# Fitting a minibinder to a DUF6455 family protein

An exposed leucine sits amid a crowd of charged side chains on a DUF6455 family protein from unclassified Actibacterium. That surface was the target for a 76-residue helical minibinder.

Target sequence: MFGFAKLEEHGKLVDKMADAVGVDLDEMEQRGELSLEAREDLVKRCVGCADTCDCQQYLAQTPPGSAEAAPDYCLNRDAFAAMRGAKG

Starting binder: SPKRRFRKQVRFFKKIARWIKRQGLRRLYNQMKRNIKALTRAFKRGDVTFYMFVLIMIRRHIKKAIRKVKRMKANN

Every structure here was predicted, and every binding outcome was computed from those models rather than measured. Each variant was made from the parent, meaning the best design so far, and compared with it.

At the start, binder helices 2 and 3 both touched that leucine, L36. Helix 2 also ran past target E27, E29, Q30 and E37. Helix 3 covered target F4, L7, E8, R39, E40 and V43, and formed salt bridges with D15 and D26.

## The charges on helix 2

With R41Q in place, predicted binding fell. Binder R41 had formed a salt bridge with target E37, whereas the shorter, neutral glutamine found no lasting partner. Losing the charge pair was the likely cost.

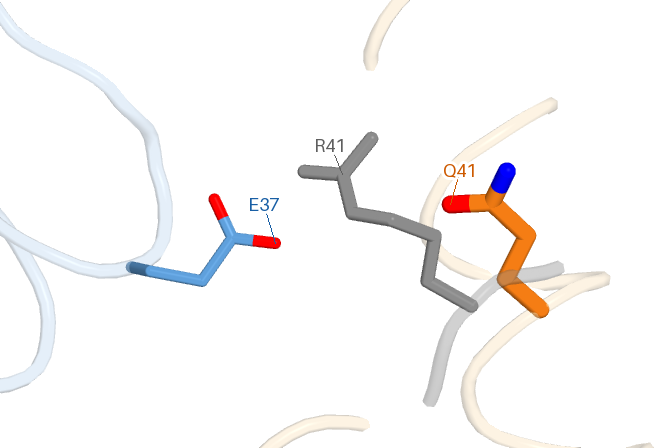
R41Q beside target E37, with the old side chain in gray, the new one in orange and the target residue in blue. Each close-up shows one of several predicted models, with close polar atoms joined by dashes; the text follows the consensus of the predictions, so the two can differ.

The computed effect of R27D on binding was negligible, so the parent stayed. The binder gave up a salt bridge to target E27 and nearby hydrogen bonds, leaving the aspartate resting on Q30. Removing a positive charge from beside target R31 may have offset those losses.

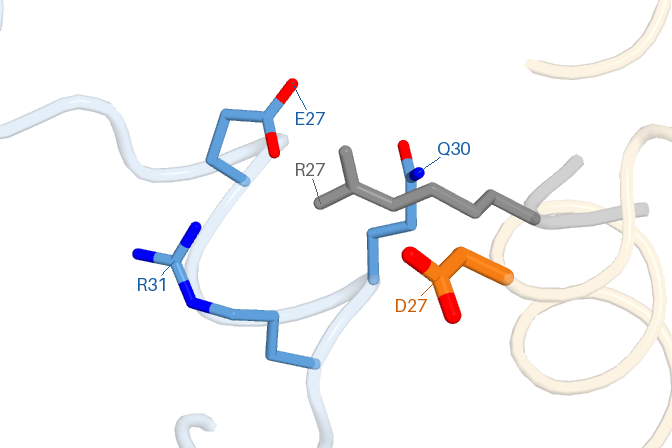
R27D with target E27, Q30 and R31.

## Around target L36 and along helix 3

The variant carrying N35Q and M57Q gained predicted binding strength and became the parent. Both positions still touched target L36, but position 57 on helix 3 no longer reached R39. Binder R34 settled against target Q30, while binder V54 left L36. These small shifts did not clearly explain the gain, and neither replacement could be credited alone.

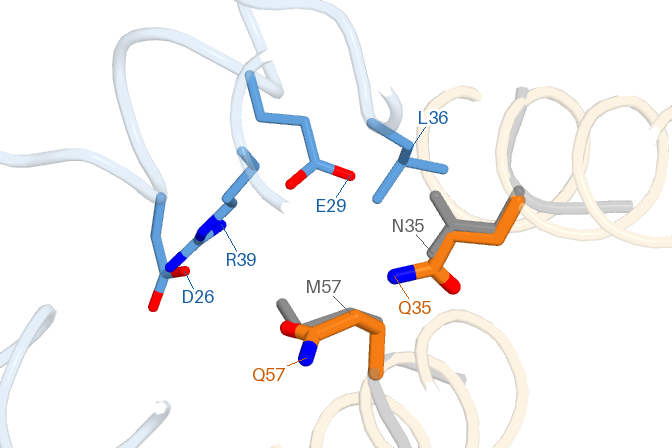
M57Q and N35Q with target D26, E29, L36 and R39.

For F50Y with I56T, both on helix 3, the modelled interface bound far worse. Tyrosine kept the packing against target L36, E37 and E40 but lost the backbone hydrogen bond to E40. The smaller, polar threonine touched only target F4, where isoleucine had also covered L7 and E8. Either change could have loosened the fit.

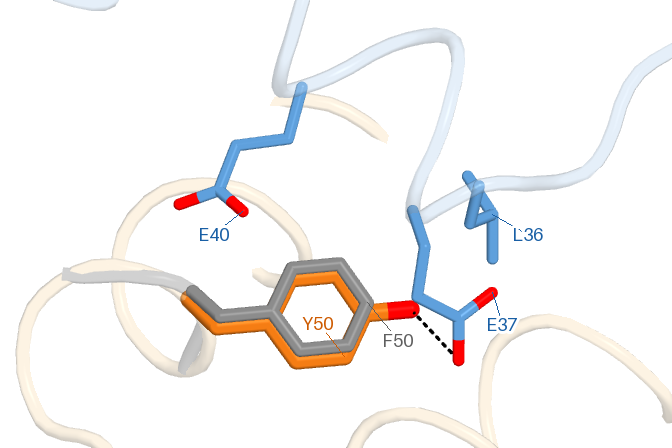
F50Y with target L36, E37 and E40.

With K73R, farther along helix 3, expected binding stayed level, and the replacement was not kept. Neither side chain held a contact with the target. The parent's salt bridge between binder R59 and target E8 disappeared at no evident cost.

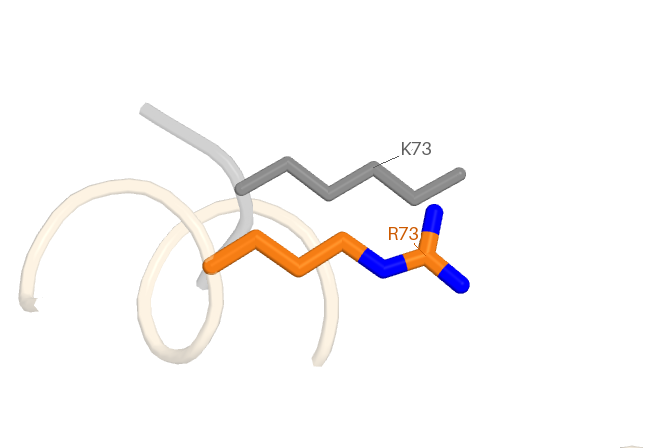
K73R, with no target residue near enough to draw.

## Facing target E29 and Q30

Q31N had a favorable effect on predicted binding and was carried forward. On helix 2, the parent's glutamine had engaged only target Q30. Asparagine, one carbon shorter, hydrogen-bonded to E29 and lay against both E29 and Q30. Binder Q35 also traded its L36 contact for a hydrogen bond to E29, while binder L28 and V48 reached target Q30 and M1, respectively. The shorter amide may have let the helix sit more snugly.

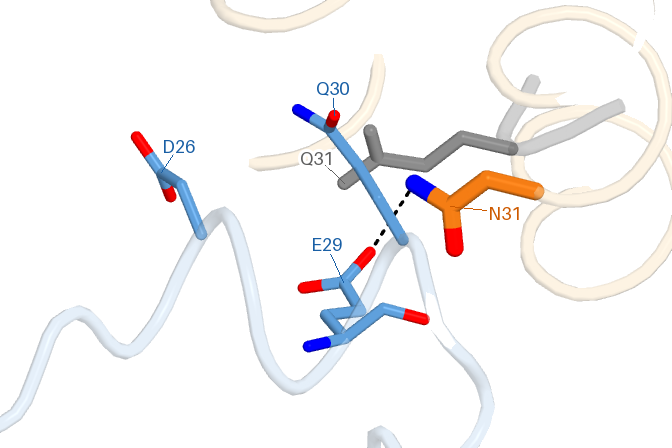
Q31N with target D26, E29 and Q30.

The variant combining R27K and L28Q roughly matched the parent's computed strength and did not displace it. Lysine preserved the salt bridge to target E27 without crowding target R31, but Q28 only grazed Q30, where leucine had packed. These changes were apparently minor or cancelled out.

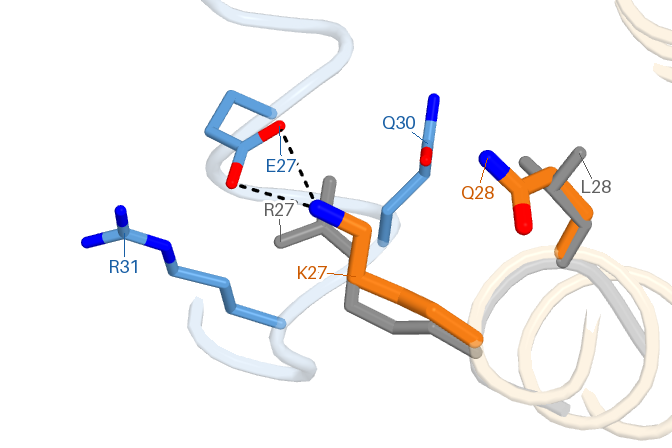
R27K and L28Q with target E27, Q30 and R31.

## The aromatic pair over target E40

For R45K with F50H, the interface was predicted to bind worse. Lysine, on helix 2, dropped the arginine's salt bridge to target E37. Histidine kept the phenylalanine's packing partners and hydrogen-bonded to target E40, but the backbone hydrogen bond went, as did the contact between binder A38 and target L36. This variant alone could not separate the two effects.

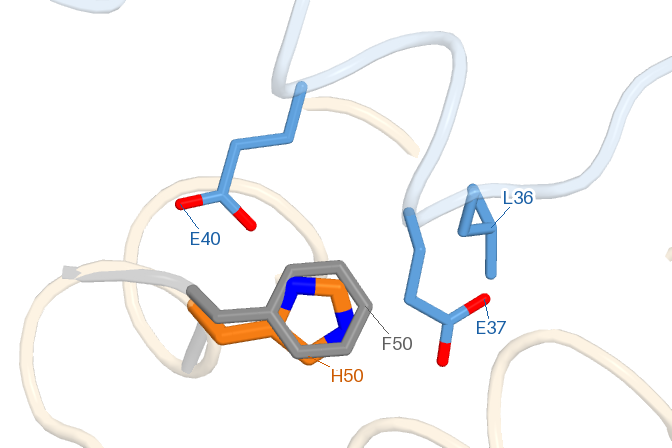
F50H with target L36, E37 and E40.

With F50I and F53Y in place, modelled binding fell sharply. Isoleucine lost both the contact with target L36 and the backbone hydrogen bond to E40. Tyrosine also left L36, touching target L7 instead while keeping R39, E40 and V43. Taking both rings off the exposed leucine plausibly sacrificed hydrophobic burial.

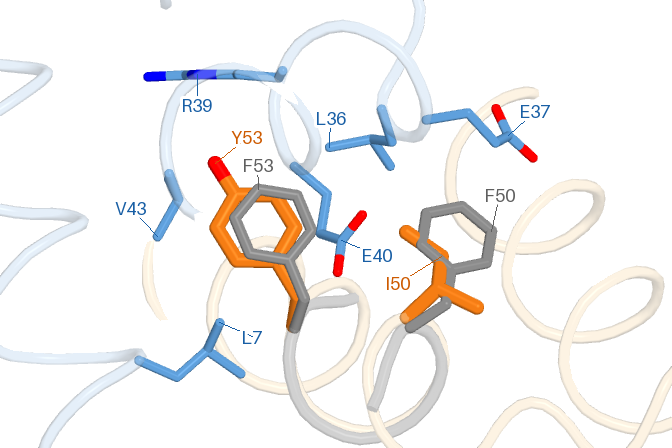
F53Y and F50I with target L7, L36, E37, R39, E40 and V43.

## Target F4 and the acidic patches

The predicted effect of R59L on binding was unfavorable. Arginine on helix 3 had lain against target F4, which leucine hardly reached, and binder V48 lost touch with target M1. Reach seemed to matter more here than hydrophobicity, and arginine's long chain and flat, charged tip generally suit aromatic rings.

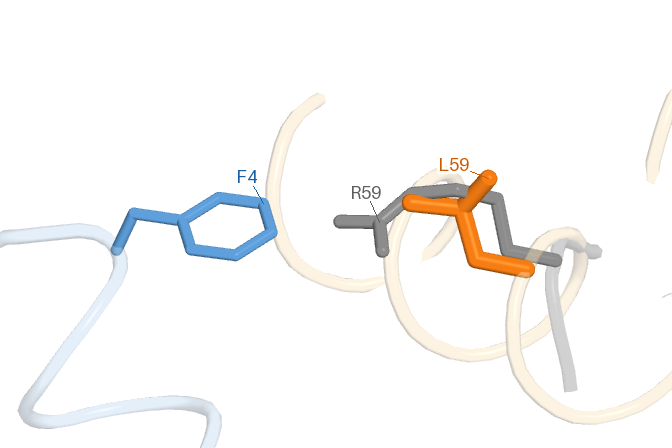
R59L beside target F4.

The variant pairing N31R with I56V lost much of the parent's computed strength. The new arginine formed salt bridges with target D26 and E29 but approached the positive R39, and binder R34 lost its hydrogen bond to the backbone of E29. Valine kept the isoleucine's partners with less bulk. Repulsion, crowding or thinner packing could have outweighed the added charge pairs.

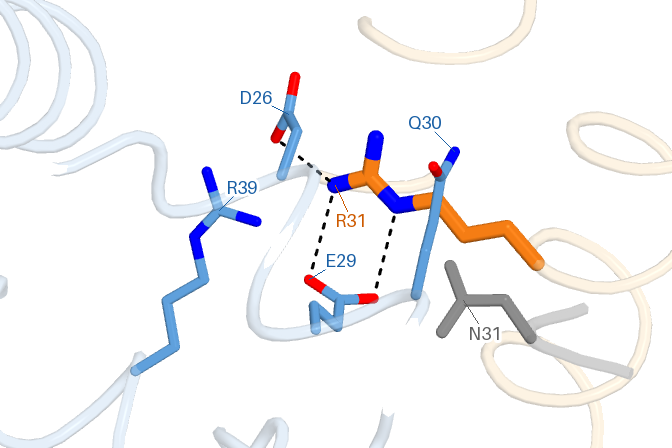
N31R with target D26, E29, Q30 and R39.

For R45K alone, the modelled interface bound about as well as before, and the parent stayed. The salt bridge from position 45 to target E37 vanished, so it appeared dispensable. That pointed to histidine as the likelier problem in the earlier pairing with F50H.

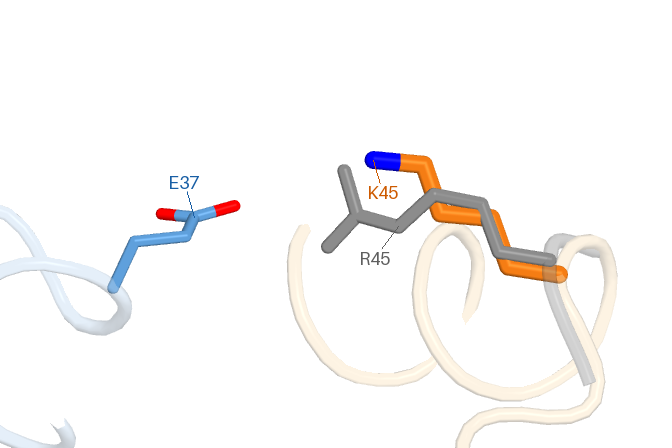
R45K beside target E37.

With R41E and I56F together, predicted binding dropped steeply. Glutamate erased the salt bridge to target E37 and put a negative charge on a helix facing an acidic surface. Phenylalanine touched target L7 and E8 but missed F4, suggesting that a larger side chain was not necessarily a better fit. How the loss divided between them was unresolved.

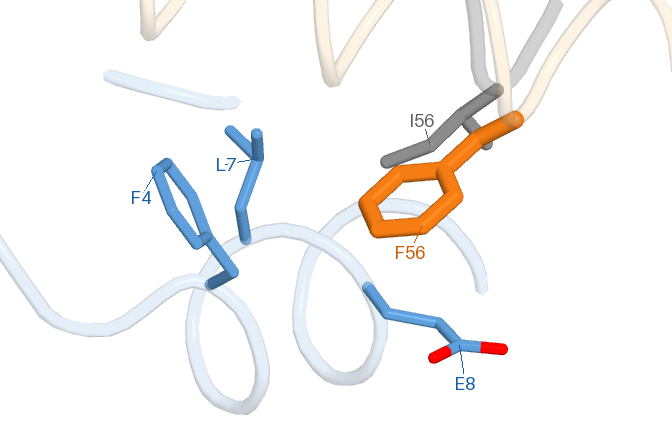
I56F with target F4, L7 and E8.

## Around the turn between helices 2 and 3

On its own, F50H had an unfavorable effect on computed binding. Histidine again packed against target L36, E37 and E40 and made its own hydrogen bond to E40, while the backbone bond and binder A38's contact with L36 were lost. A smaller, more polar ring probably covered this patch less well.

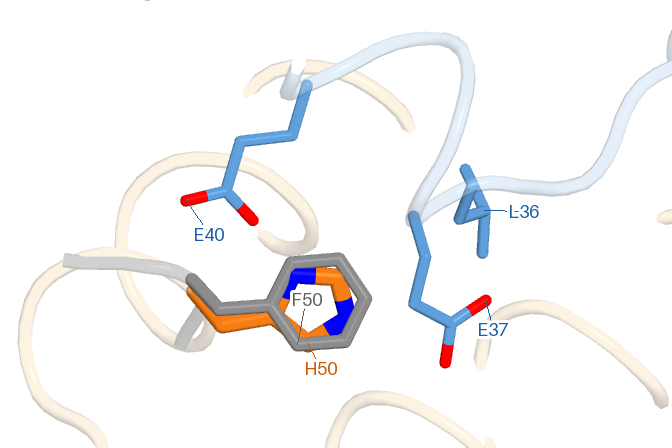
F50H among target L36, E37 and E40.

The R45P variant lost a great deal of predicted strength. The salt bridge to target E37 went, but lysine had shed that harmlessly. Proline lacks a backbone amide hydrogen and more likely distorted helix 2. Consistent with that, distant contacts shifted: binder L28 left target Q30, and binder N31 moved its hydrogen bond from target E29 to the backbone of D26.

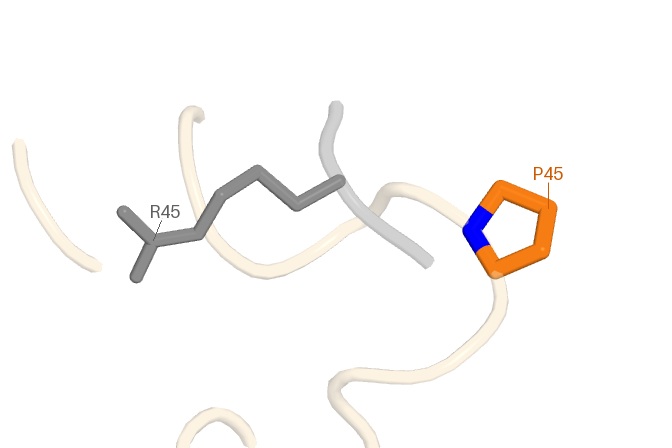
R45P with the old binder laid onto the new pose and no target residue near enough to draw.

## Across both binding helices

For N31Q with R60K, the interface was expected to bind worse. The restored glutamine hydrogen-bonded to target E29 but no longer packed against it. On helix 3, lysine paired only with target D15, where the parent's broader arginine tip had bridged D15 and D26. Both changes may have contributed.

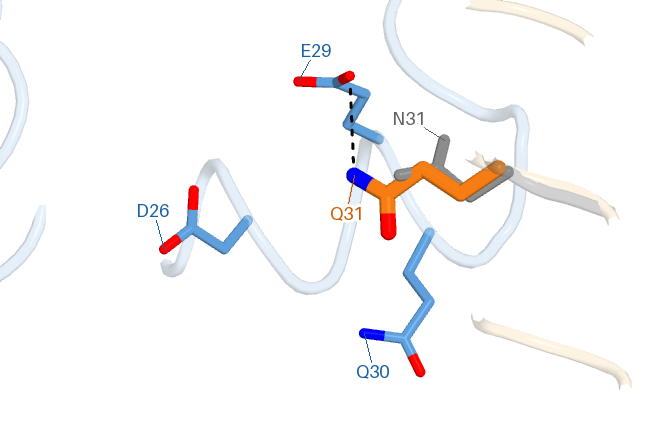
N31Q with target D26, E29 and Q30.

With T49K and F53N in place, predicted binding plunged. In the parent, T49 had touched target L7, and F53 had spanned L36, R39, E40 and V43. The variant could not be placed reliably on the target, so its contacts were unknown. A new charge and a small amide were presumably poor substitutes for that packing.

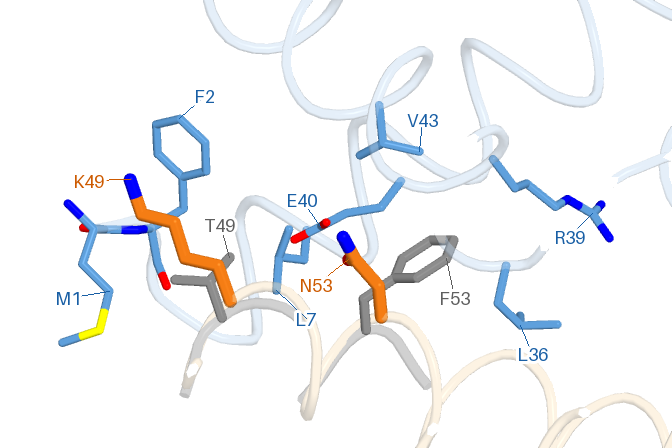
F53N and T49K laid onto the parent's pose, with target M1, F2, L7, L36, R39, E40 and V43.

R27L had essentially no effect on modelled binding and was not kept. Leucine lost the salt bridge to target E27 and only brushed Q30, but it also removed the like charge beside target R31. As with aspartate and lysine, the position seemed tolerant.

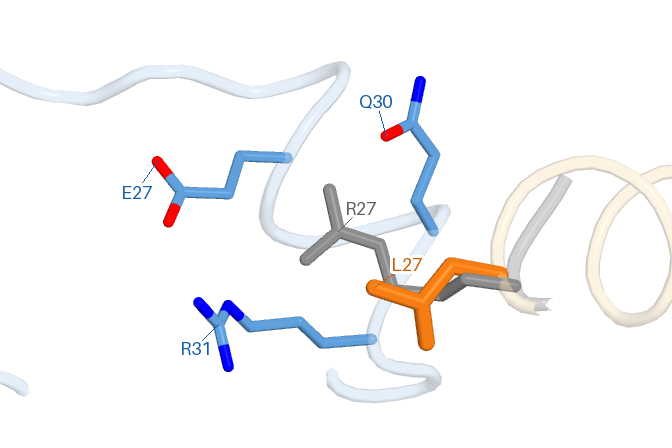
R27L with target E27, Q30 and R31.

## What this target wants from a binder

The best design carried Q31N, N35Q and M57Q. It was predicted to bind far better than the starting binder, with a confidently modelled interface.

Final binder: SPKRRFRKQVRFFKKIARWIKRQGLRRLYNNMKRQIKALTRAFKRGDVTFYMFVLIQIRRHIKKAIRKVKRMKANN

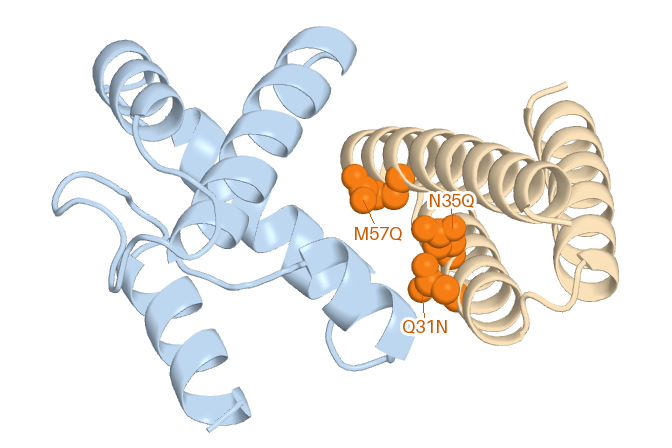
The final complex, with the target in pale blue, the binder in pale orange and side chains that differ from the start as orange spheres.

The predictions favored a hydrophobic center on helix 3, with phenylalanines at 50 and 53 over target L36 and E40, and isoleucine at 56 across target F4, L7 and E8. The evidence was cleanest for F50, since 53 and 56 changed only alongside other positions.

Around that center, they favored a short amide at binder position 31 facing target E29, glutamines at 35 and 57 as a pair, and arginines at 41 for target E37, at 59 for F4, and possibly at 60 for D15 and D26. Binder position 27 accepted varied chemistry, 45 accepted lysine, and 73 accepted arginine. The models argued against proline at 45, against shortening the arginines at 41 and 59, and against reshaping the central hydrophobic side chains or making them more polar.